A nanobody against the UPF0102 protein SULAZ_0402

This site on the UPF0102 protein SULAZ_0402 posed a mixed chemical problem. Its strands offered backbone groups and polar side chains, which need well-aligned hydrogen-bond partners to repay the loss of water, while leucines and the aromatic rings of a neighbouring helix offered a nonpolar surface to cover. All structures and binding effects described here are computed predictions, not experimental findings.

The target sequence was: MNKREKGKKNEDLAVEFLKSKGYNILQRNFYTRSGEIDIVALKDDTVVFVEVRSLSKCYFGLPQESINKTKIKKIVKAAQQFLYKYNLTGKNVRFDVVAIFQDSITHIENAFTLDYL

The starting nanobody was: QVQLVESGGGSVQAGGSLRLSCAASGNTISTYDTGWFRQAPGKEREGVAALDSDDGSTYYADSVKGRFTVSLDNAKNTVYLQMNSLKPEDTALYYCAARPPFKDVDVFSAATYLYWGQGTQVTVSA

Numbering is sequential along each chain and follows no antibody scheme. The nanobody began by engaging the target through CDR3. Its P100 and P101 rested on target Y86, and its F102 lay against target L26, F82, Y86 and L88. Binder K103 and D104 leaned on target Q27, and binder V105 and T112 on target L26. D104 also paired its backbone with that of target L26 and hydrogen-bonded to the backbone of target R28. Each mutant was made from, and compared with, the best design so far, called the template.

The mutant carrying S53→P, D104→L and V107→L was predicted to bind more weakly than the template. Neither S53 in CDR2 nor V107 in CDR3 had made a lasting contact, whereas D104 had sat on the target strand. Leucine has no side-chain hydrogen-bonding group to offer there, which may explain the loss, but the mutant could not be placed reliably and the three effects could not be separated.

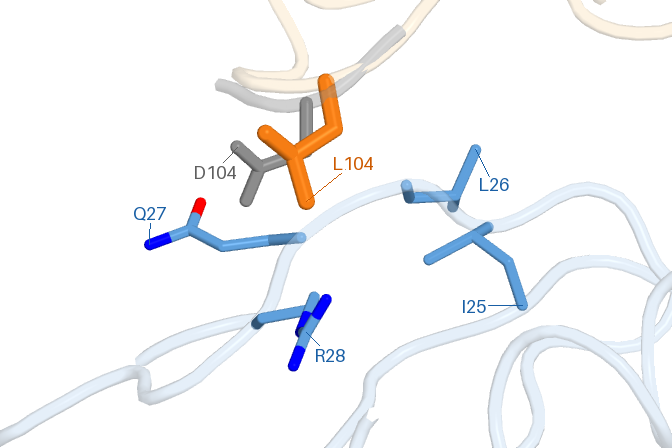
Binder D104→L beside target I25, L26, Q27 and R28, with the old side chain gray, the new one orange and target residues blue. These views use one predicted model apiece and draw its polar contacts as dashes; some don't hold up in repeat predictions, and the text doesn't count them.

The predicted outcome of T31→K and S109→N was better engagement of the target. Binder S109 had only grazed target N24, and the longer asparagine formed a hydrogen bond to it. Position 31 in CDR1 made no steady contact before or after. The polar contact was a plausible contributor, although neither substitution was tested alone. This mutant became the template.

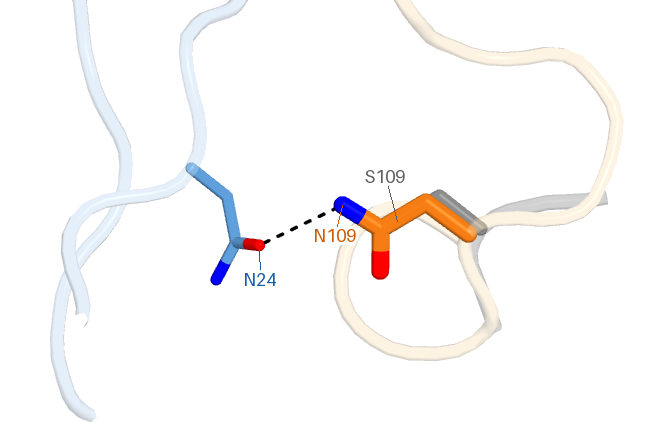
Binder S109→N beside target N24.

Together, D104→H, A111→F and L114→M were predicted to strongly disfavor complex formation. In the template, A111 had brushed target N24 and L42, and L114 had brushed target L42, L88 and K91. No dependable complex emerged for the mutant. A ring in place of the compact aspartate may have disturbed the hydrogen bonds to the strand, and phenylalanine may have crowded the rim.

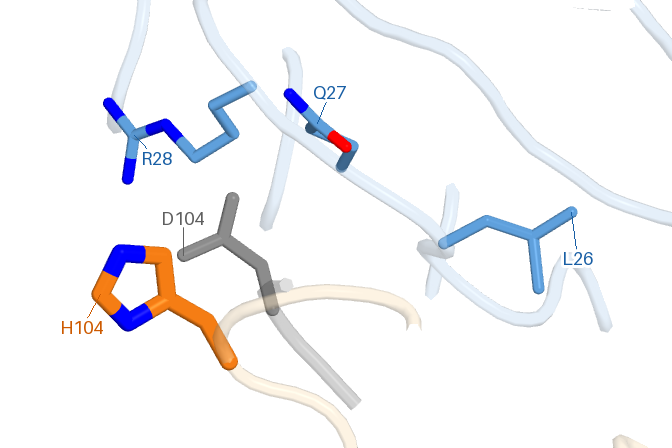
Binder D104→H beside target L26, Q27 and R28.

The model suggested that S53→A with V105→A left affinity higher than before. Binder V105 had rested against target L26, whereas A105 made a main-chain hydrogen bond with it. Removing the branched side chain probably let the backbones approach more closely. Position 53 still had no steady contact, though an indirect contribution remained possible. Both substitutions were carried forward.

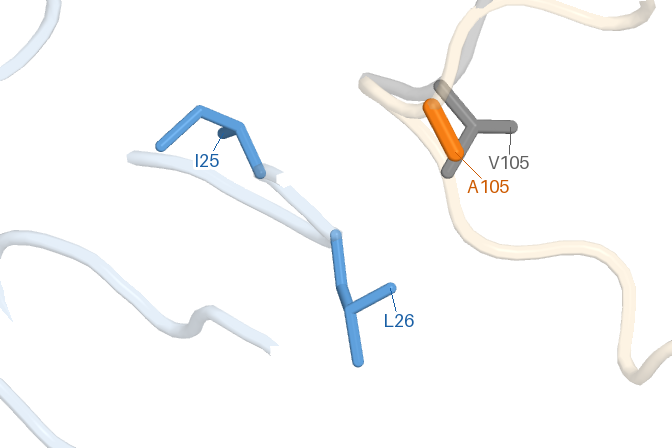
Binder V105→A beside target I25 and L26.

With A105→I and N109→S, the nanobody was expected to associate far less readily than the template. The replaced residues had hydrogen-bonded to target L26 and N24, respectively, and the mutant's placement was too uncertain to show what survived. Isoleucine, like valine, branches next to the backbone, so it may have obstructed the close approach that alanine allowed.

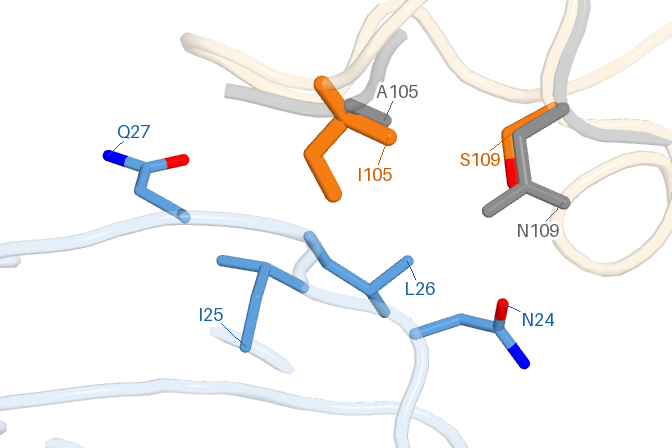
The A105→I, N109→S mutant laid onto the template's pose, with target N24, I25, L26 and Q27.

Binding was computed for K103→P with N109→S, which neither helped nor hurt. Proline kept the contact with target Q27 and removed a positive charge near target K85, while serine here retained the hydrogen bond to target N24. Binder T112 gained a contact with target N24, but binder P101 lost its hold on target Y86, so gains and losses may have cancelled. The tolerance of serine also pointed to isoleucine as the likelier problem in the preceding mutant. The template was kept.

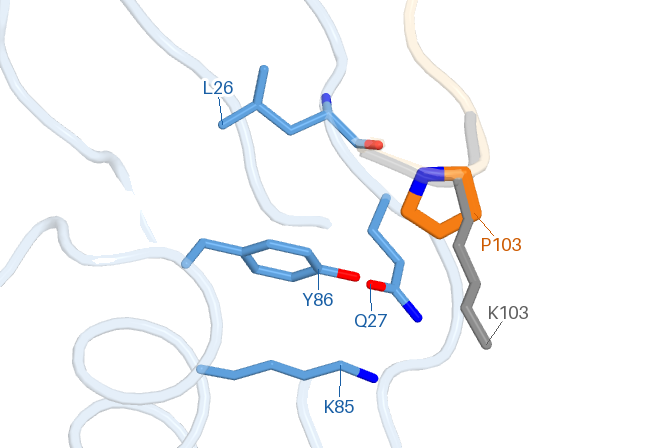
Binder K103→P beside target L26, Q27, K85 and Y86.

The mutant combining P100→N, K103→R and D104→S was predicted to bind much more weakly. It had no trustworthy pose, leaving only the old contacts as a guide. Asparagine removed a rigid ring that had lain on target Y86, arginine preserved the like charge near target K85, and serine may have been too short to reach the backbone of target R28.

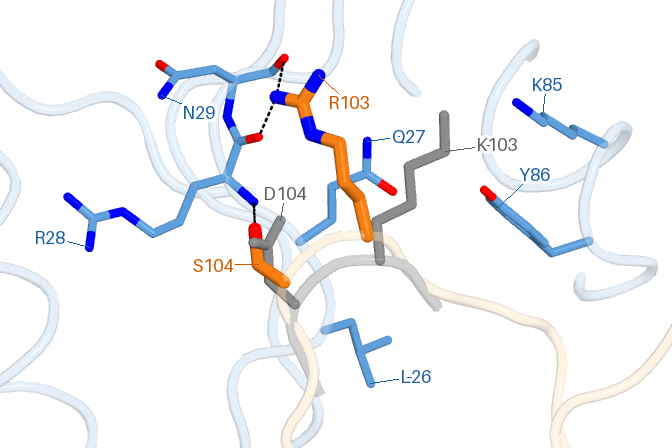
Binder D104→S and K103→R beside target L26, Q27, R28, N29, K85 and Y86.

For F102→L with D104→N, the computed outcome was a large loss of engagement. Both look conservative, yet the mutant found no well-defined position on the target. Leucine lacks the broad, flat ring that had spanned target L26, F82, Y86 and L88. Asparagine keeps the shape of aspartate but loses its charge and trades an acceptor for a donor, which may suit the target backbone less well. Either could have been responsible.

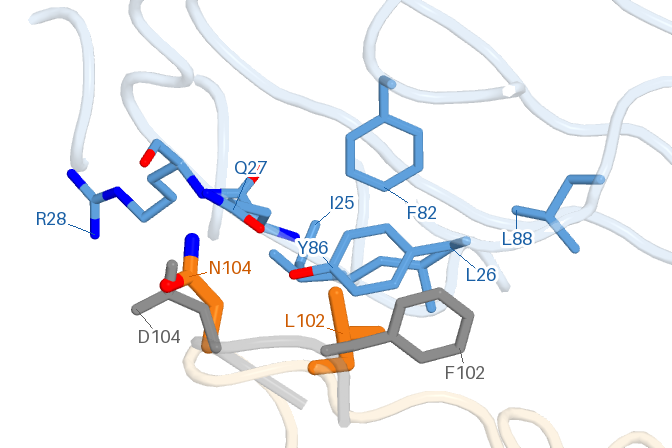
The F102→L, D104→N mutant laid onto the template's pose, with target I25, L26, Q27, R28, F82, Y86 and L88.

The combination of S57→R, A110→K and A111→G was predicted to favor complex formation. Neither R57 in CDR2 nor K110 in CDR3 gained a steady contact, and G111 skimmed target N24 and L42 as alanine had. The contacts therefore did not explain the gain. Added positive charge or greater backbone freedom might have acted indirectly. All three substitutions entered the template.

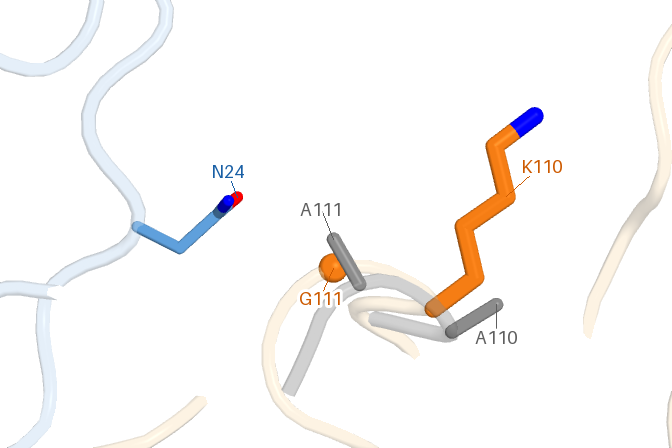
Binder A111→G and A110→K beside target N24.

The model suggested that K103→E with G111→Q left affinity far lower than before. Glutamate removed the like-charge pairing with target K85 and stayed against target Q27, while glutamine settled on target N24. However, E103 now made a backbone hydrogen bond with target L26, and binder A105 lost its own. The loop seemed to have shifted along the strand, perhaps at a cost greater than any electrostatic benefit.

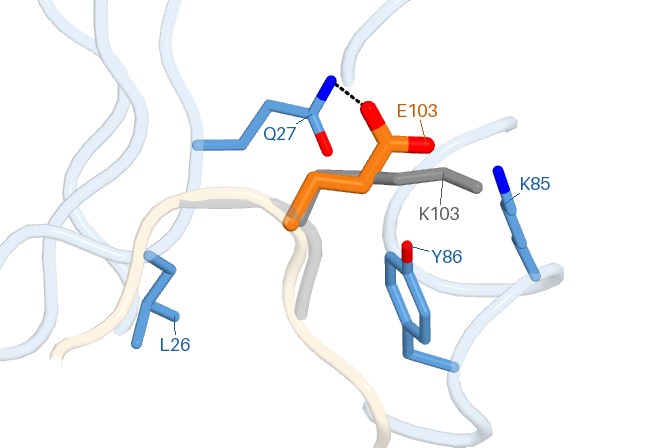
Binder K103→E beside target L26, Q27, K85 and Y86.

With P101→R, K103→L and G111→A, the nanobody was expected to associate much less readily. Its new contacts could not be assigned with confidence. Replacing the proline on target Y86 may have loosened the loop beside binder F102, and leucine offered nothing polar to target Q27. Alanine at 111 had been compatible with earlier templates, making it a less likely cause.

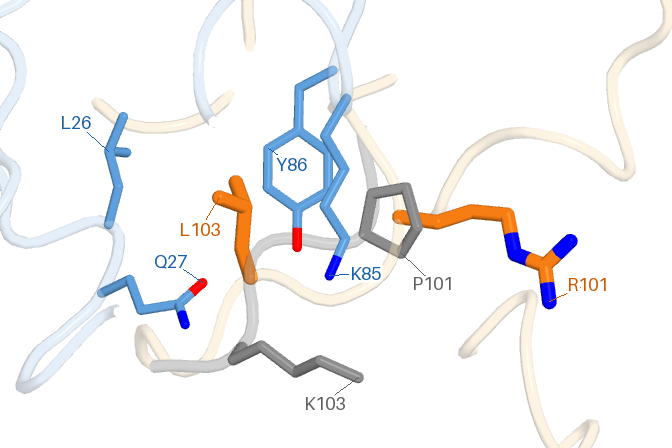
The mutant bearing K103→L and P101→R laid onto the template's pose, with target L26, Q27, K85 and Y86.

Binding was modelled for D104→E with G111→R, which hurt it badly. Glutamate kept the backbone pairing with target L26 and lay along target L26, Q27 and R28, but lost the hydrogen bond to the R28 backbone. Again, binder position 103 took up a backbone bond to target L26 as binder A105 let go. R111 only grazed target N24 and L42. Although arginine may have contributed, this suggested that position 104 needed the length of aspartate and that charge alone was insufficient.

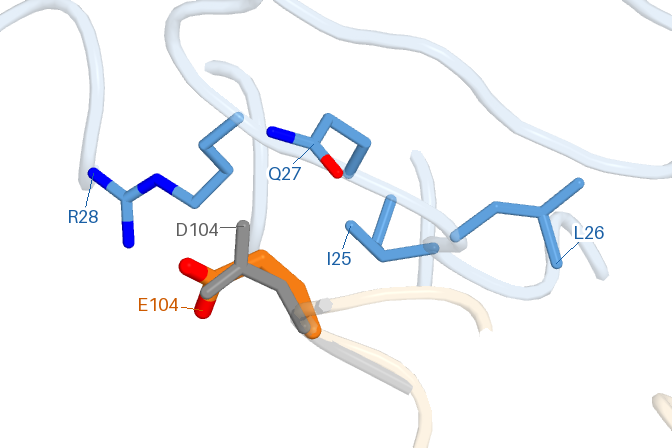
Binder D104→E beside target I25, L26, Q27 and R28.

The mutant with F102→H and D104→T was predicted to bind far more weakly than the template. No reliable arrangement of the complex was found. Histidine retains a ring, but a smaller, more polar one that probably suited the target's leucines and aromatics poorly. Threonine brought branching and a shorter reach to the position that had bonded to target L26 and R28.

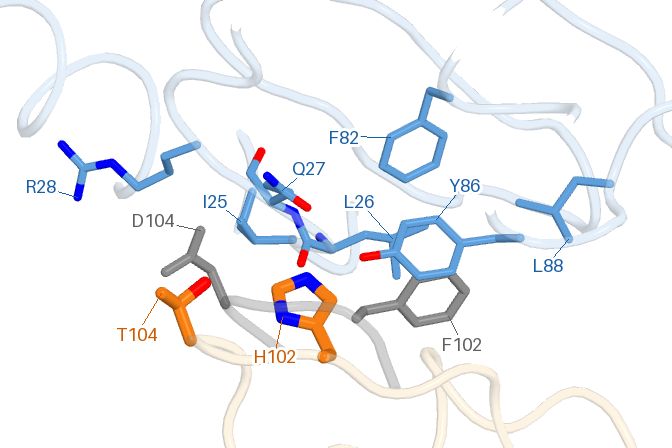
The F102→H, D104→T mutant laid onto the template's pose, with target I25, L26, Q27, R28, F82, Y86 and L88.

The modelled result of F102→M with D104→N was a steep loss of engagement. The binding geometry was again unresolved. Methionine is nonpolar but flexible, and may have been a poor substitute for a rigid ring against target F82 and Y86. Because D104→N accompanied both this substitution and F102→L, it could equally have driven both losses.

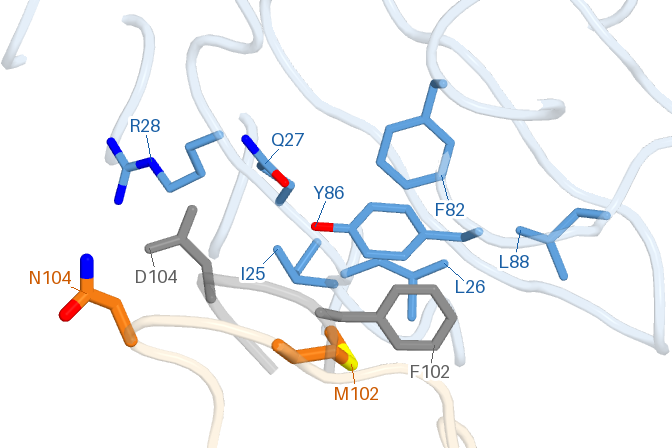
The F102→M, D104→N mutant laid onto the template's pose, with target I25, L26, Q27, R28, F82, Y86 and L88.

Together, P101→H, F102→I and K103→W were predicted to disfavor complex formation severely. They replaced consecutive residues that had covered the target's nonpolar patch and Q27, and no credible pose remained. The loss of proline's rigidity, the loss of the phenyl ring and the bulk of tryptophan were all plausible causes. The template stayed as it was.

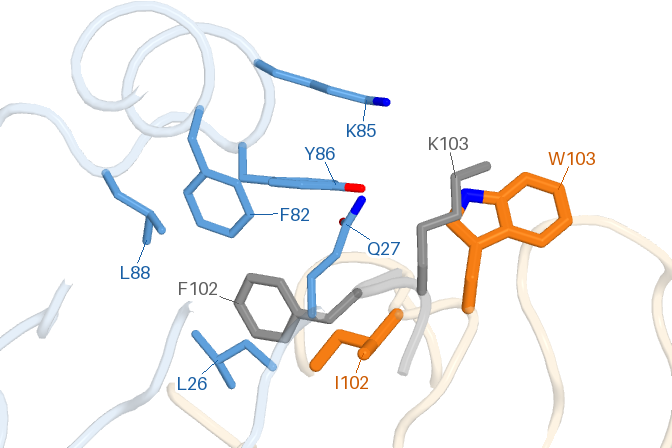
The mutant bearing F102→I and K103→W laid onto the template's pose, with target L26, Q27, F82, K85, Y86 and L88.

The best design thus carried T31→K, S53→A, S57→R, V105→A, S109→N, A110→K and A111→G. It was predicted to bind far better than the starting nanobody, with a confidently modelled interface.

Its sequence was: QVQLVESGGGSVQAGGSLRLSCAASGNTISKYDTGWFRQAPGKEREGVAALDADDGRTYYADSVKGRFTVSLDNAKNTVYLQMNSLKPEDTALYYCAARPPFKDADVFNKGTYLYWGQGTQVTVSA

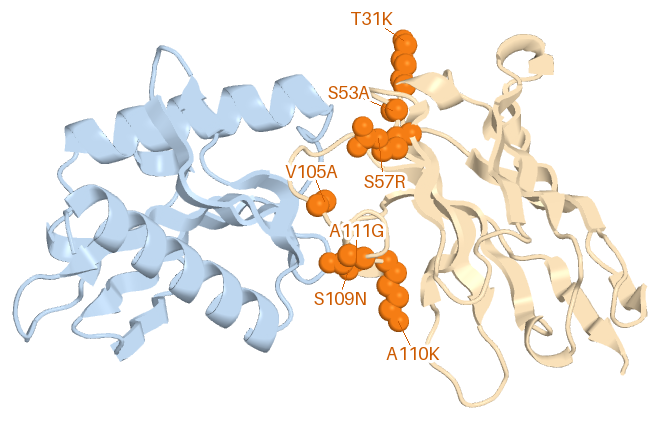
The whole final complex, with the target pale blue, the binder pale orange and side chains that differ from the start as orange spheres.

Against this target, the predictions favored a CDR3 that covered the nonpolar patch while pairing closely with the strand. That meant rigid prolines at binder positions 100 and 101 against target Y86, and phenylalanine at 102 across target L26, F82, Y86 and L88. Along the strand, they favored a short aspartate at 104 to bond with the backbone of target L26 and R28, a small alanine at 105 to pair with L26, and threonine at 112 resting on that same leucine. Position 109 suited a small polar partner for target N24, with asparagine retained and serine tolerated in one setting.

The predictions argued against bulky, branched side chains at 105 and against changes that cost A105 its backbone bond. Position 103 tolerated lysine or proline, and no mutant that removed its charge near target K85 came out ahead. Every mutant that replaced F102 or D104, or enlarged position 111, fared worse. Those substitutions always came with others, so their individual costs remained uncertain, but the favored design kept the aromatic ring and the aspartate intact and positions 105 and 111 small.